Nanobody mutations against UPF0102 protein CLV25_10525

The site on UPF0102 protein CLV25_10525, from Rikenellaceae, sets a helix beside a strand and mixes leucines and aromatic rings with charged side chains. The chemical problem is to cover this uneven surface without leaving polar groups cut off from both water and a bonding partner. All structures and changes in binding described here are computed, and none is measured.

Target sequence: MNELGAKGEELAILYLRTNGFKVLFTNWRYGHKEVDIIAEKNNVLHFVEVKARSQFYLDEPKLAVVRKKQNNIIIAADAFMQQRNDGREASFDIVSIVFYKNHHELEFIENAFEPNF

Starting nanobody sequence: QVQLVESGGGSVQAGGSLRLSCAASGVVSRINVLGWFRQAPGKQREFVAAIQISGGPPYYADSVKGRFTITRDNAKNTMYLQMDSLKPEDTAVYYCNAWTRATNHVHIIYWGQGTQVTVSS

Co-folded model of the target and the binder:
């Protein structure tokens, strides 16, 4: 995990905890696939991707690359739930953080993507 | 639009205590979380403690739980970190931060300039 990603994860965890989520796991792996944060709120499992970037590097990746990463998170989430025989509803969220010199901006996007695009 | 000024840092022997203060000014009415982070030399900044303005229990990192206490004075827009039973591992620059809600989905996070805490063995 790079330095910006680690800083972003710390802020995302604090955001989730102060907004009623219980953080269950961080950096959960299924083979080469990773889910940054797994949390729960109101009997829903939240699989959260943390996107952290500098104000100087705000380029967005190509759509095909974004969709491949989202599919990997979905596969890992399915494995997490099957291993635990967990029938709860799943939500796939994004915490987006932009680091500026003197402040940071954090956006939480609940249900940002779904299986079967 | 929010300015944060830390104070109360210094040097202390292991086992000692310090009290940090963080005074907030500017557009303070939109602050919903106040917190402390720290950064030791050569390490990444790490979470220490946080408190919600709306109430509820404070949050603490496991490494400081039971030794540090975060409190706040609503009248003065000032947050405090009482640090007891200090260890050399607590040596770091301590930063306060403030979370403001810009929209229902977007928050802006402000940081202070930091105050040095040094704990000698």
């Amino acid at each position: 995990m790079n330095e910006l990603g680690a800083k972003g994860e710390e802020l995302a965890i604090l955001y989730l905890r102060t907004n009623g989520f219980k953080v269950l796991f961080t950096n959960w792996r299924y083979g080469h696939k990773e889910v940054d944060i797994i949390a729960e709120k109101n009997n829903v499992l939240h699989f959260v991707e943390v996107k952290a970037r500098s104000q100087f590097y705000l380029d967005e990746p190509k759509l095909a690359v974004v969709r491949k990463k989202q599919n990997n998170i979905i596969i890992a989430a399915d494995a997490f739930m099957q291993q635990r025989n967990d029938g709860r509803e799943a939500s796939f969220d994004i915490v987006s953080i932009v680091f500026y010199k003197n402040h940071h901006e954090l956006e939480f996007i609940e249900n940002a993507f779904e299986p079967n695009f | 639009q929010v300015q944060l000024v830390e104070s109360g840092g210094g040097s202390v022997q292991a086992g000692g205590s310090l009290r940090l203060s963080c005074a907030a000014s500017g557009v303070v009415s939109r602050i919903n979380v106040l917190g402390w982070f720290r950064q030791a030399p050569g390490k990444q900044r790490e979470f220490v403690a946080a408190i919600q303005i709306s109430g509820g229990p404070p949050y603490y990192a496991d490494s400081v739980k039971g030794r540090f206490t975060i409190t706040r004075d609503n009248a003065k827009n000032t947050m405090y970190l009482q640090m007891d039973s200090l260890k050399p591992e607590d040596t770091a620059v301590y930063y306060c931060n403030a979370w403001t809600r810009a929209t229902n989905h977007v928050h802006i996070i402000y940081w202070g300039q930091g105050t040095q805490v040094t704990v000698s063995s």

Numbering runs sequentially along each chain and follows no antibody scheme. Mutations are always in the binder, and each design is built on and compared with the baseline, the best design so far. At the start, the binder's CDR3 loop runs along the target strand and reaches the helix, which also meets CDR1, CDR2 and the framework.

Design 1. Affinity annotation (V33->G, Y59->I): a large predicted decline from the baseline. Binder V33 in CDR1 rests on target T18, while binder Y59 in CDR2 covers target R17 and T18 and hydrogen-bonds to the R17 backbone. Glycine has no side chain to pack and isoleucine has no hydroxyl, so either mutation could loosen the hold on the helix. The variant cannot be placed reliably on the target, and the baseline stays.

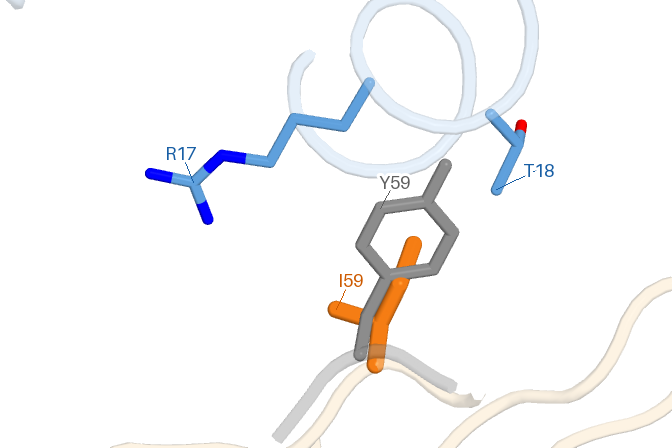
Y59->I beside target R17 and T18, with the old side chain gray, the new one orange and target residues blue. Here and below, any dashes link polar atoms that lie close in one sampled model; the text goes by what most predictions agree on, which may be fewer bonds.

Design 2. With Q52->S and I109->Y, interaction with the target is predicted to be strongly disfavoured. Binder Q52 hydrogen-bonds to the backbone of target T18. Binder I109 in CDR3 sits between helix and strand, against target L11, H104 and L106. Serine may be too short and tyrosine too bulky, but there is no dependable complex in which to check. Neither is kept.

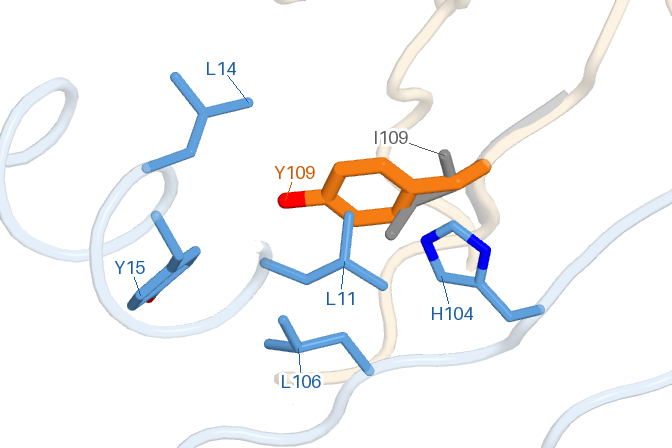
I109->Y among target L11, L14, Y15, H104 and L106.

Design 3. Consider W99->L with I109->R. The pair is predicted to hurt binding severely. Binder W99 spreads its ring over target L11, L14, Y15 and L106. Leucine offers less surface, and arginine brings a charge to a largely nonpolar patch. Either might explain why no clear binding mode emerges, and both are dropped.

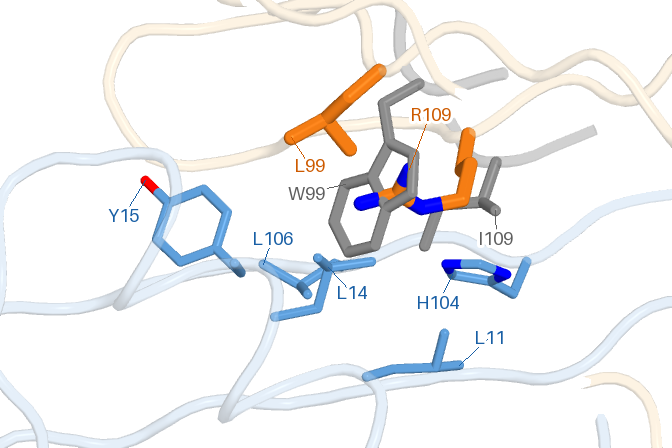
I109->R and W99->L with target L11, L14, Y15, H104 and L106.

Design 4. Affinity annotation (Y59->F, Y110->P): a steep computed decline. Phenylalanine lacks the hydroxyl that binder Y59 offers the backbone of target R17. Proline removes the ring lying on target H103 and may distort the neighbouring CDR3 backbone. The bound arrangement is uncertain, so these remain inferences, and the baseline holds.

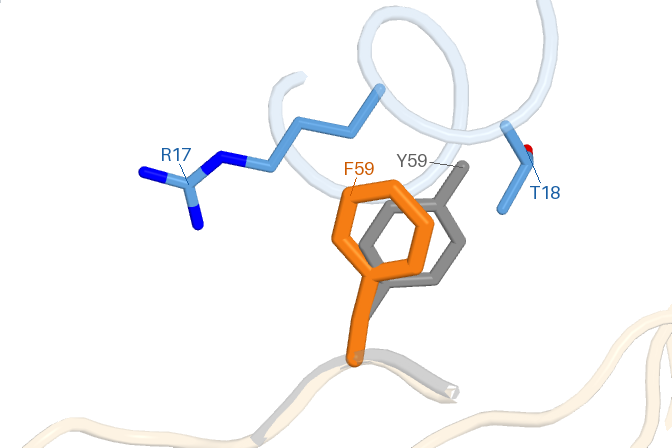
Y59->F laid onto the earlier design's pose, near target R17 and T18.

Design 5. With I31->L and V106->K, binding is expected to be essentially unaffected. Binder position 31 has no lasting contact with either side chain. Binder V106 lies against target E107, whereas the lysine forms a salt bridge with target E105. Binder H105 gains contact with target E107 but loses its backbone hydrogen bond to target F108. The gains and losses may cancel, and the mutations are not carried forward.

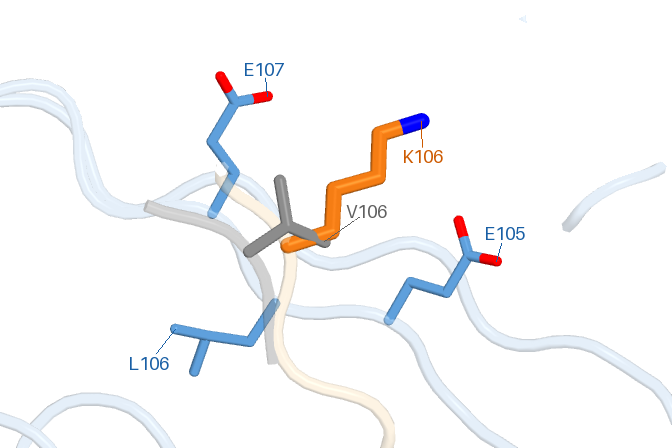
V106->K beside target E105, L106 and E107.

Design 6. Consider W99->F with H105->T. Together they help predicted binding. The smaller ring of binder F99 still covers target L11, L14 and Y15, although it no longer reaches L106. Binder T105 preserves the backbone hydrogen bond to target F108. Threonine's preference for extended backbones may help, but the contacts do not explain the gain or assign it to either mutation. This becomes the baseline.

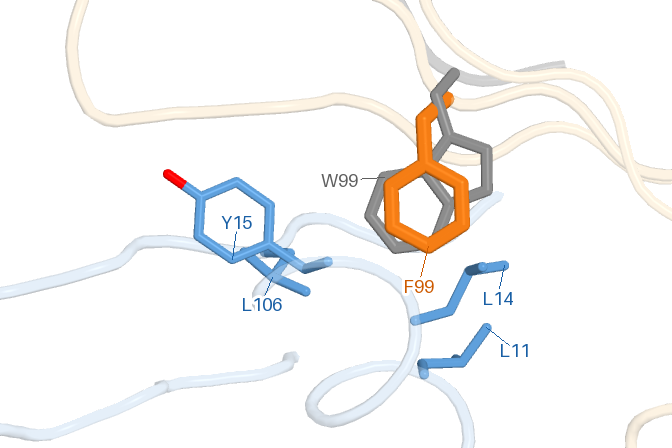
W99->F with target L11, L14, Y15 and L106.

Design 7. Affinity annotation (H107->Y, I108->T): a predicted decline from the baseline. Binder Y107 retains the histidine's contact with target Y15 and its backbone bond to target L106, and adds packing against L106. Binder T108 touches target H103 as isoleucine does. Nothing in these contacts accounts for the decline, and the design is set aside.

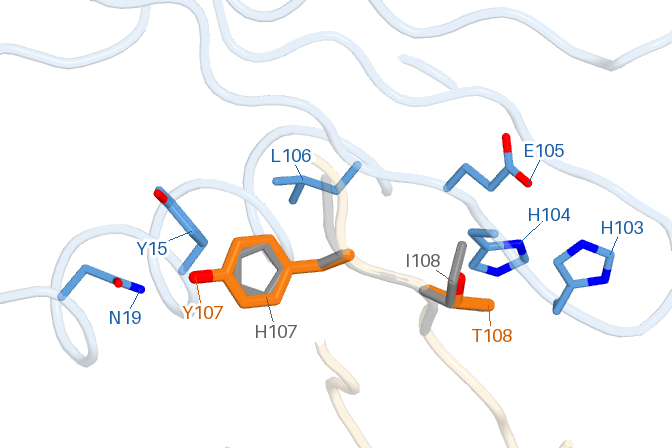
H107->Y and I108->T with target Y15, N19 and H103 through L106.

Design 8. With F99->I and Y110->T, the modelled interaction is strongly disfavoured. In the baseline, binder F99 lies on the target helix and binder Y110 on target H103. Both rings give way to smaller, branched side chains that probably cover less surface. The variant has no trustworthy placement, and the baseline is unchanged.

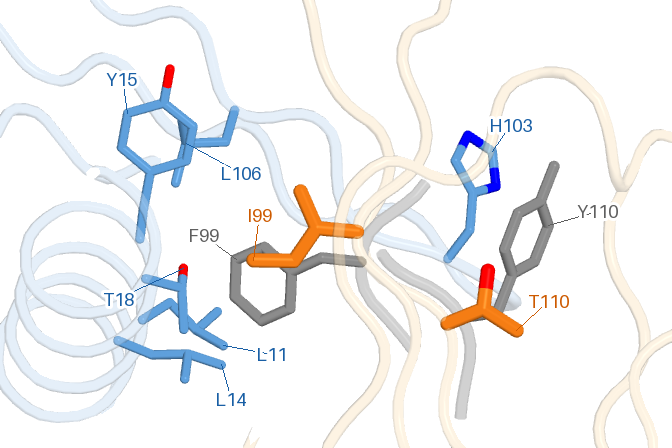
F99->I and Y110->T with target L11, L14, Y15, T18, H103 and L106.

Design 9. Take Y59->R with I109->V. The pair sharply weakens predicted binding. In this baseline binder Y59 leans on target R17, so arginine would bring like charges together. Valine shortens the side chain that reaches target L11, H104 and L106. Repulsion and looser packing are both plausible, but the complex is too uncertain to show either. Both mutations are discarded.

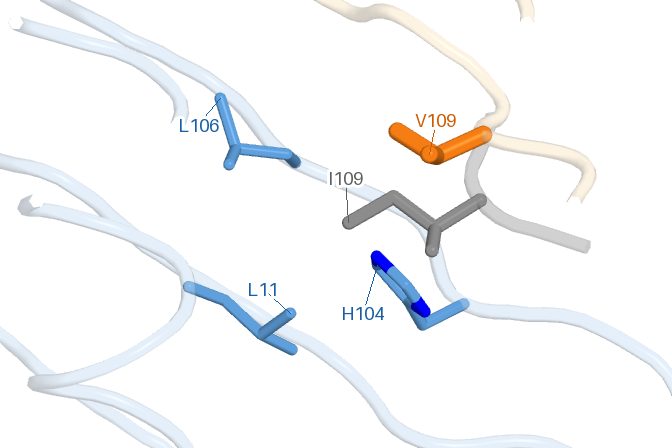
I109->V beside target L11, H104 and L106.

Design 10. Affinity annotation (F99->L, T105->I): a large computed decline. Leucine is hydrophobic but lacks the flat face that binder F99 presents to target L11, L14 and Y15. Isoleucine could in principle keep the backbone bond to target F108, though it gives up threonine's hydroxyl. No reliable complex is available to separate the effects, and the baseline stands.

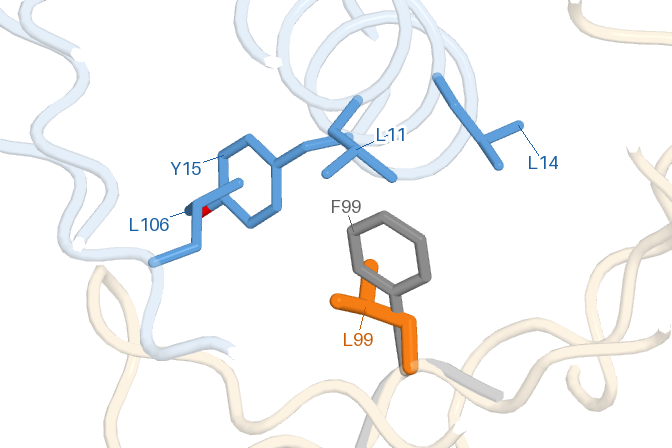
F99->L laid onto the earlier design's pose, with target L11, L14, Y15 and L106.

Design 11. With I108->N and I109->N, binding is expected to be heavily disfavoured. Binder I108 rests on target H103, and binder I109 meets the target leucines while pairing its backbone with target H104. Asparagine amides are costly to bury and less suited to a strand, which may be why the variant finds no definite position. Neither mutation is retained.

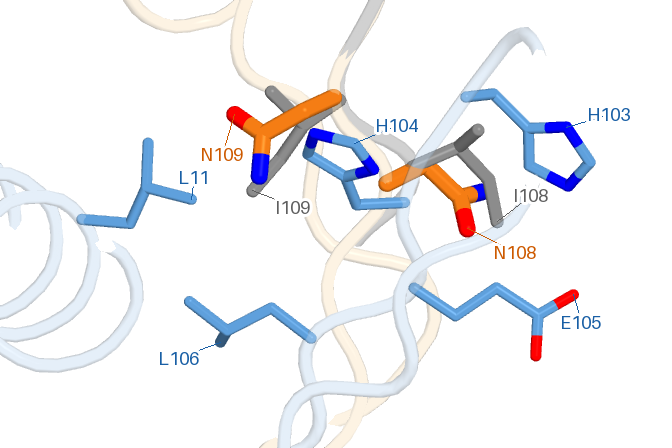
I109->N and I108->N laid onto the earlier design's pose, with target L11 and H103 through L106.

Design 12. Consider H107->V with I108->T. The pair improves predicted binding. Binder V107 keeps the contact with target Y15 and the backbone bond to target L106, and now packs against L106 too. Binder T108 stays on target H103. In the framework, binder Q44 reaches target A6 and binder W111 reaches target K7, although binder R45 also nears that lysine's like charge. Design 7 differs only at position 107, so valine outperforms tyrosine there, perhaps because a compact, beta-branched residue suits the strand pairing. Both mutations enter the baseline.

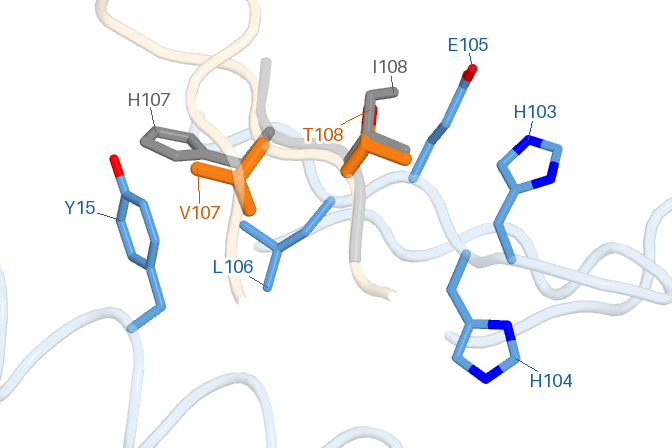
H107->V and I108->T with target Y15 and H103 through L106.

Design 13. Affinity annotation (R101->Y, V106->K): a predicted improvement over the baseline. Binder Y101 hydrogen-bonds to target N19, as the arginine does, and also lays its ring on target Y15. Binder K106 rests on target E107 like the valine, without the salt bridge of design 5. Binder N104 gains a backbone hydrogen bond to target Y15, and binder T105 packs against target F108. Fuller enclosure of target Y15 is a plausible cause, though the tyrosine is not tested alone. Both mutations are carried forward.

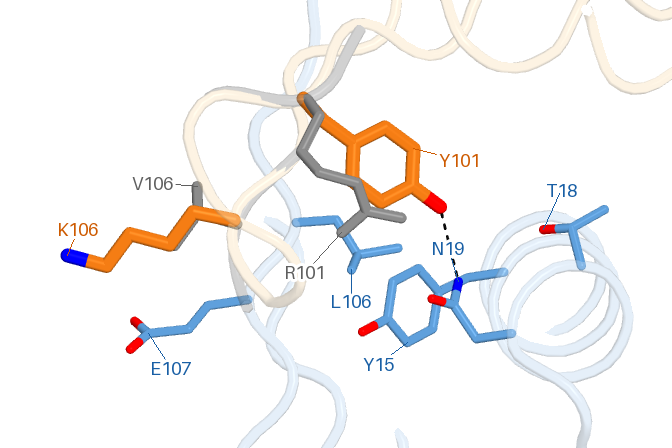
R101->Y and V106->K with target Y15, T18, N19, L106 and E107.

Design 14. With Q52->N and V107->Y, the computed interaction is strongly disfavoured. The shorter binder N52 still bonds to the backbone of target T18 but no longer packs against that residue. Binder Y107 keeps valine's contacts, yet binder Y101 loses target Y15 and N19, and binder N104 loses its bond to target Y15. The larger ring may crowd its CDR3 neighbours. The baseline stays.

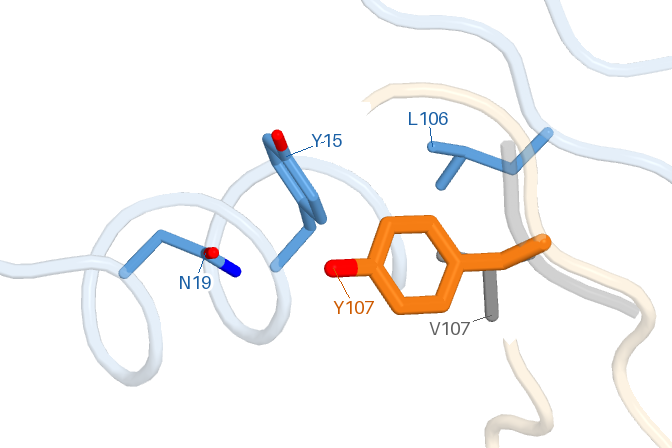
V107->Y beside target Y15, N19 and L106.

Design 15. Take A50->V with T108->I. The pair badly hurts predicted binding. Binder V50 still touches target L14, and binder I108 still touches target H103. However, binder Q52 and Y59 lose their hydrogen bonds to the target helix backbone, and Y59 leaves target T18. Extra bulk at position 50 may push CDR2 away, though a role for position 108 cannot be excluded. Neither is kept.

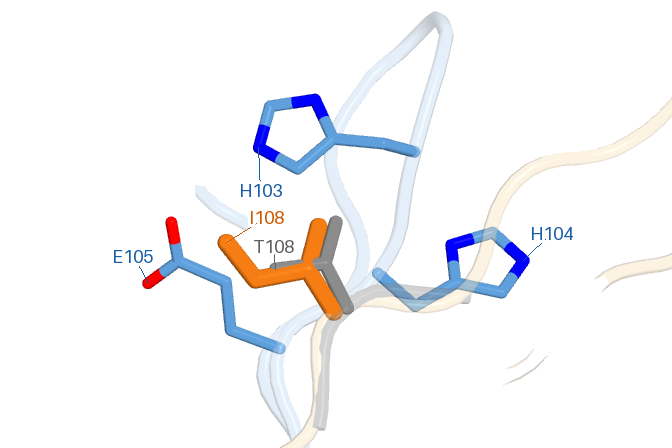
T108->I beside target H103, H104 and E105.

Design 16. Affinity annotation (F99->W, A102->R): no appreciable predicted departure from the baseline. Tryptophan keeps the helix contacts and regains target L106. Binder R102 forms a salt bridge with target E105 where alanine has no stable contact, and binder Q44 picks up target E3. The cost of stripping water from the charges may offset these additions. The baseline keeps F99 and A102.

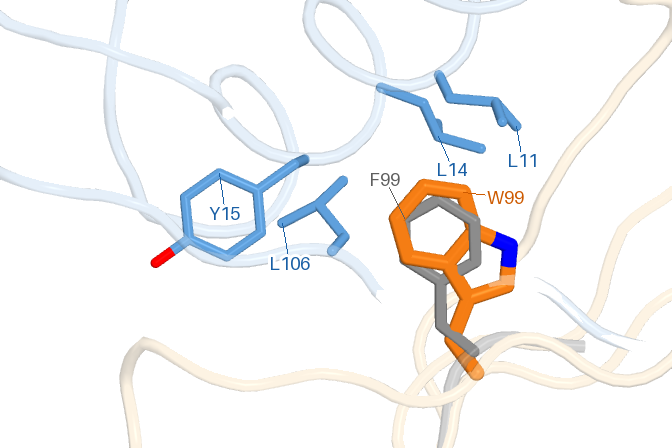
F99->W with target L11, L14, Y15 and L106.

Design 17. With F99->L and I109->L, binding is predicted to be greatly disfavoured. Binder F99 and I109 both meet target L11 in the baseline, and the variant yields no credible bound structure. Both replacements are hydrophobic, which suggests that this patch is sensitive to shape as well. The design is dropped.

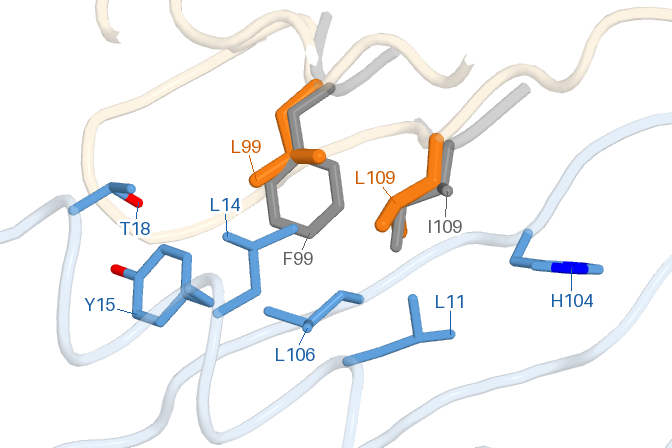
I109->L and F99->L with target L11, L14, Y15, T18, H104 and L106.

Design 18. Consider T105->G with V107->L. Together they reduce modelled binding sharply. Glycine loses both the packing and the backbone bond that binder T105 makes with target F108. Binder L107 keeps valine's contacts, but binder Y101 and N104 let go of target Y15. A more flexible backbone, a longer side chain at 107, or both may unsettle the loop. The baseline holds.

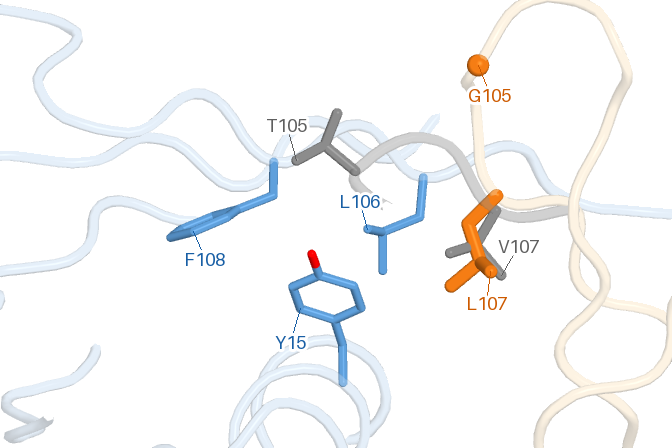
V107->L and T105->G with target Y15, L106 and F108.

Design 19. Affinity annotation (Y101->W, I109->M): a large predicted decline. Tryptophan is bigger than binder Y101 and lacks its hydroxyl, so it may fit poorly against target Y15 and N19. Flexible methionine may not reproduce isoleucine's fit against target L11, H104 and L106. The variant's placement is unresolved, and neither mutation is adopted.

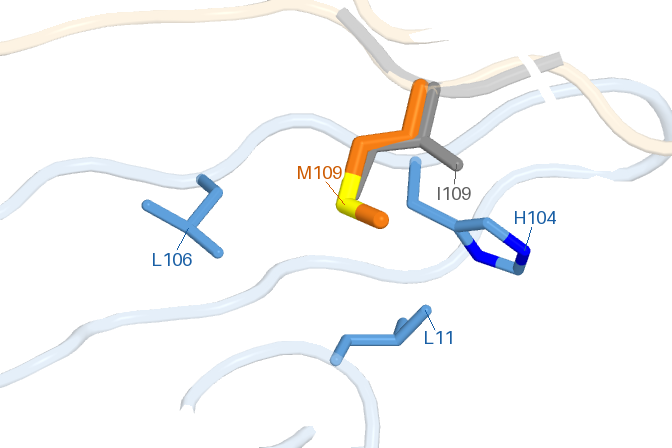
I109->M beside target L11, H104 and L106.

The best design overall is design 13, which carries W99->F, R101->Y, H105->T, V106->K, H107->V and I108->T. Its predicted binding is far better than that of the starting nanobody, and its interface is modelled with confidence.

Final sequence: QVQLVESGGGSVQAGGSLRLSCAASGVVSRINVLGWFRQAPGKQREFVAAIQISGGPPYYADSVKGRFTITRDNAKNTMYLQMDSLKPEDTAVYYCNAFTYATNTKVTIYWGQGTQVTVSS

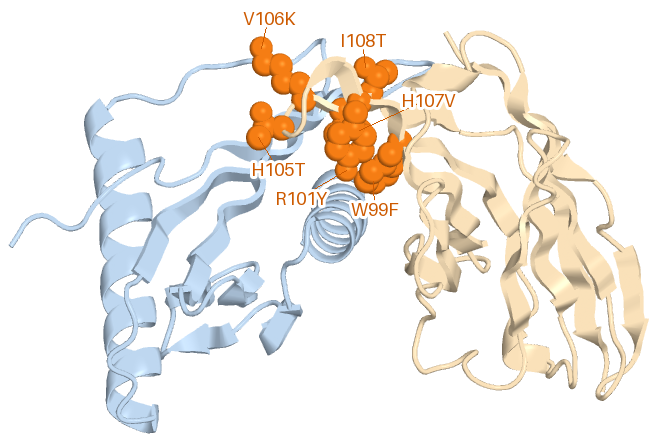
The whole final complex, with the target pale blue, the binder pale orange and the side chains that differ from the start as orange spheres.

The predictions favour a binder that pairs with the target strand while covering the hydrophobic face of the helix. Binder positions 105, 107 and 109 make backbone hydrogen bonds to target F108, L106 and H104, and the best design has beta-branched threonine, valine and isoleucine there. Binder position 99 favours an aromatic ring, phenylalanine or tryptophan, over target L11, L14 and Y15. A tyrosine at binder position 101 combines packing on target Y15 with a hydrogen bond to target N19.

Around this core, the favoured binder keeps F37, F47 and a small A50 on target L14, with Y110 and W111 on the target histidines. Binder Q52 and Y59 supply polar groups that reach the helix backbone.

The predictions argue against aliphatic residues at binder position 99, tyrosine or leucine at 107, glycine at 105 and every replacement tried at 109. These mutations all come with a partner, so recurring patterns are firmer evidence than any single result. Designs that add a salt bridge to target E105 show no net predicted gain, which suggests that close fit and an undisturbed CDR3 backbone matter more here than added charge pairs.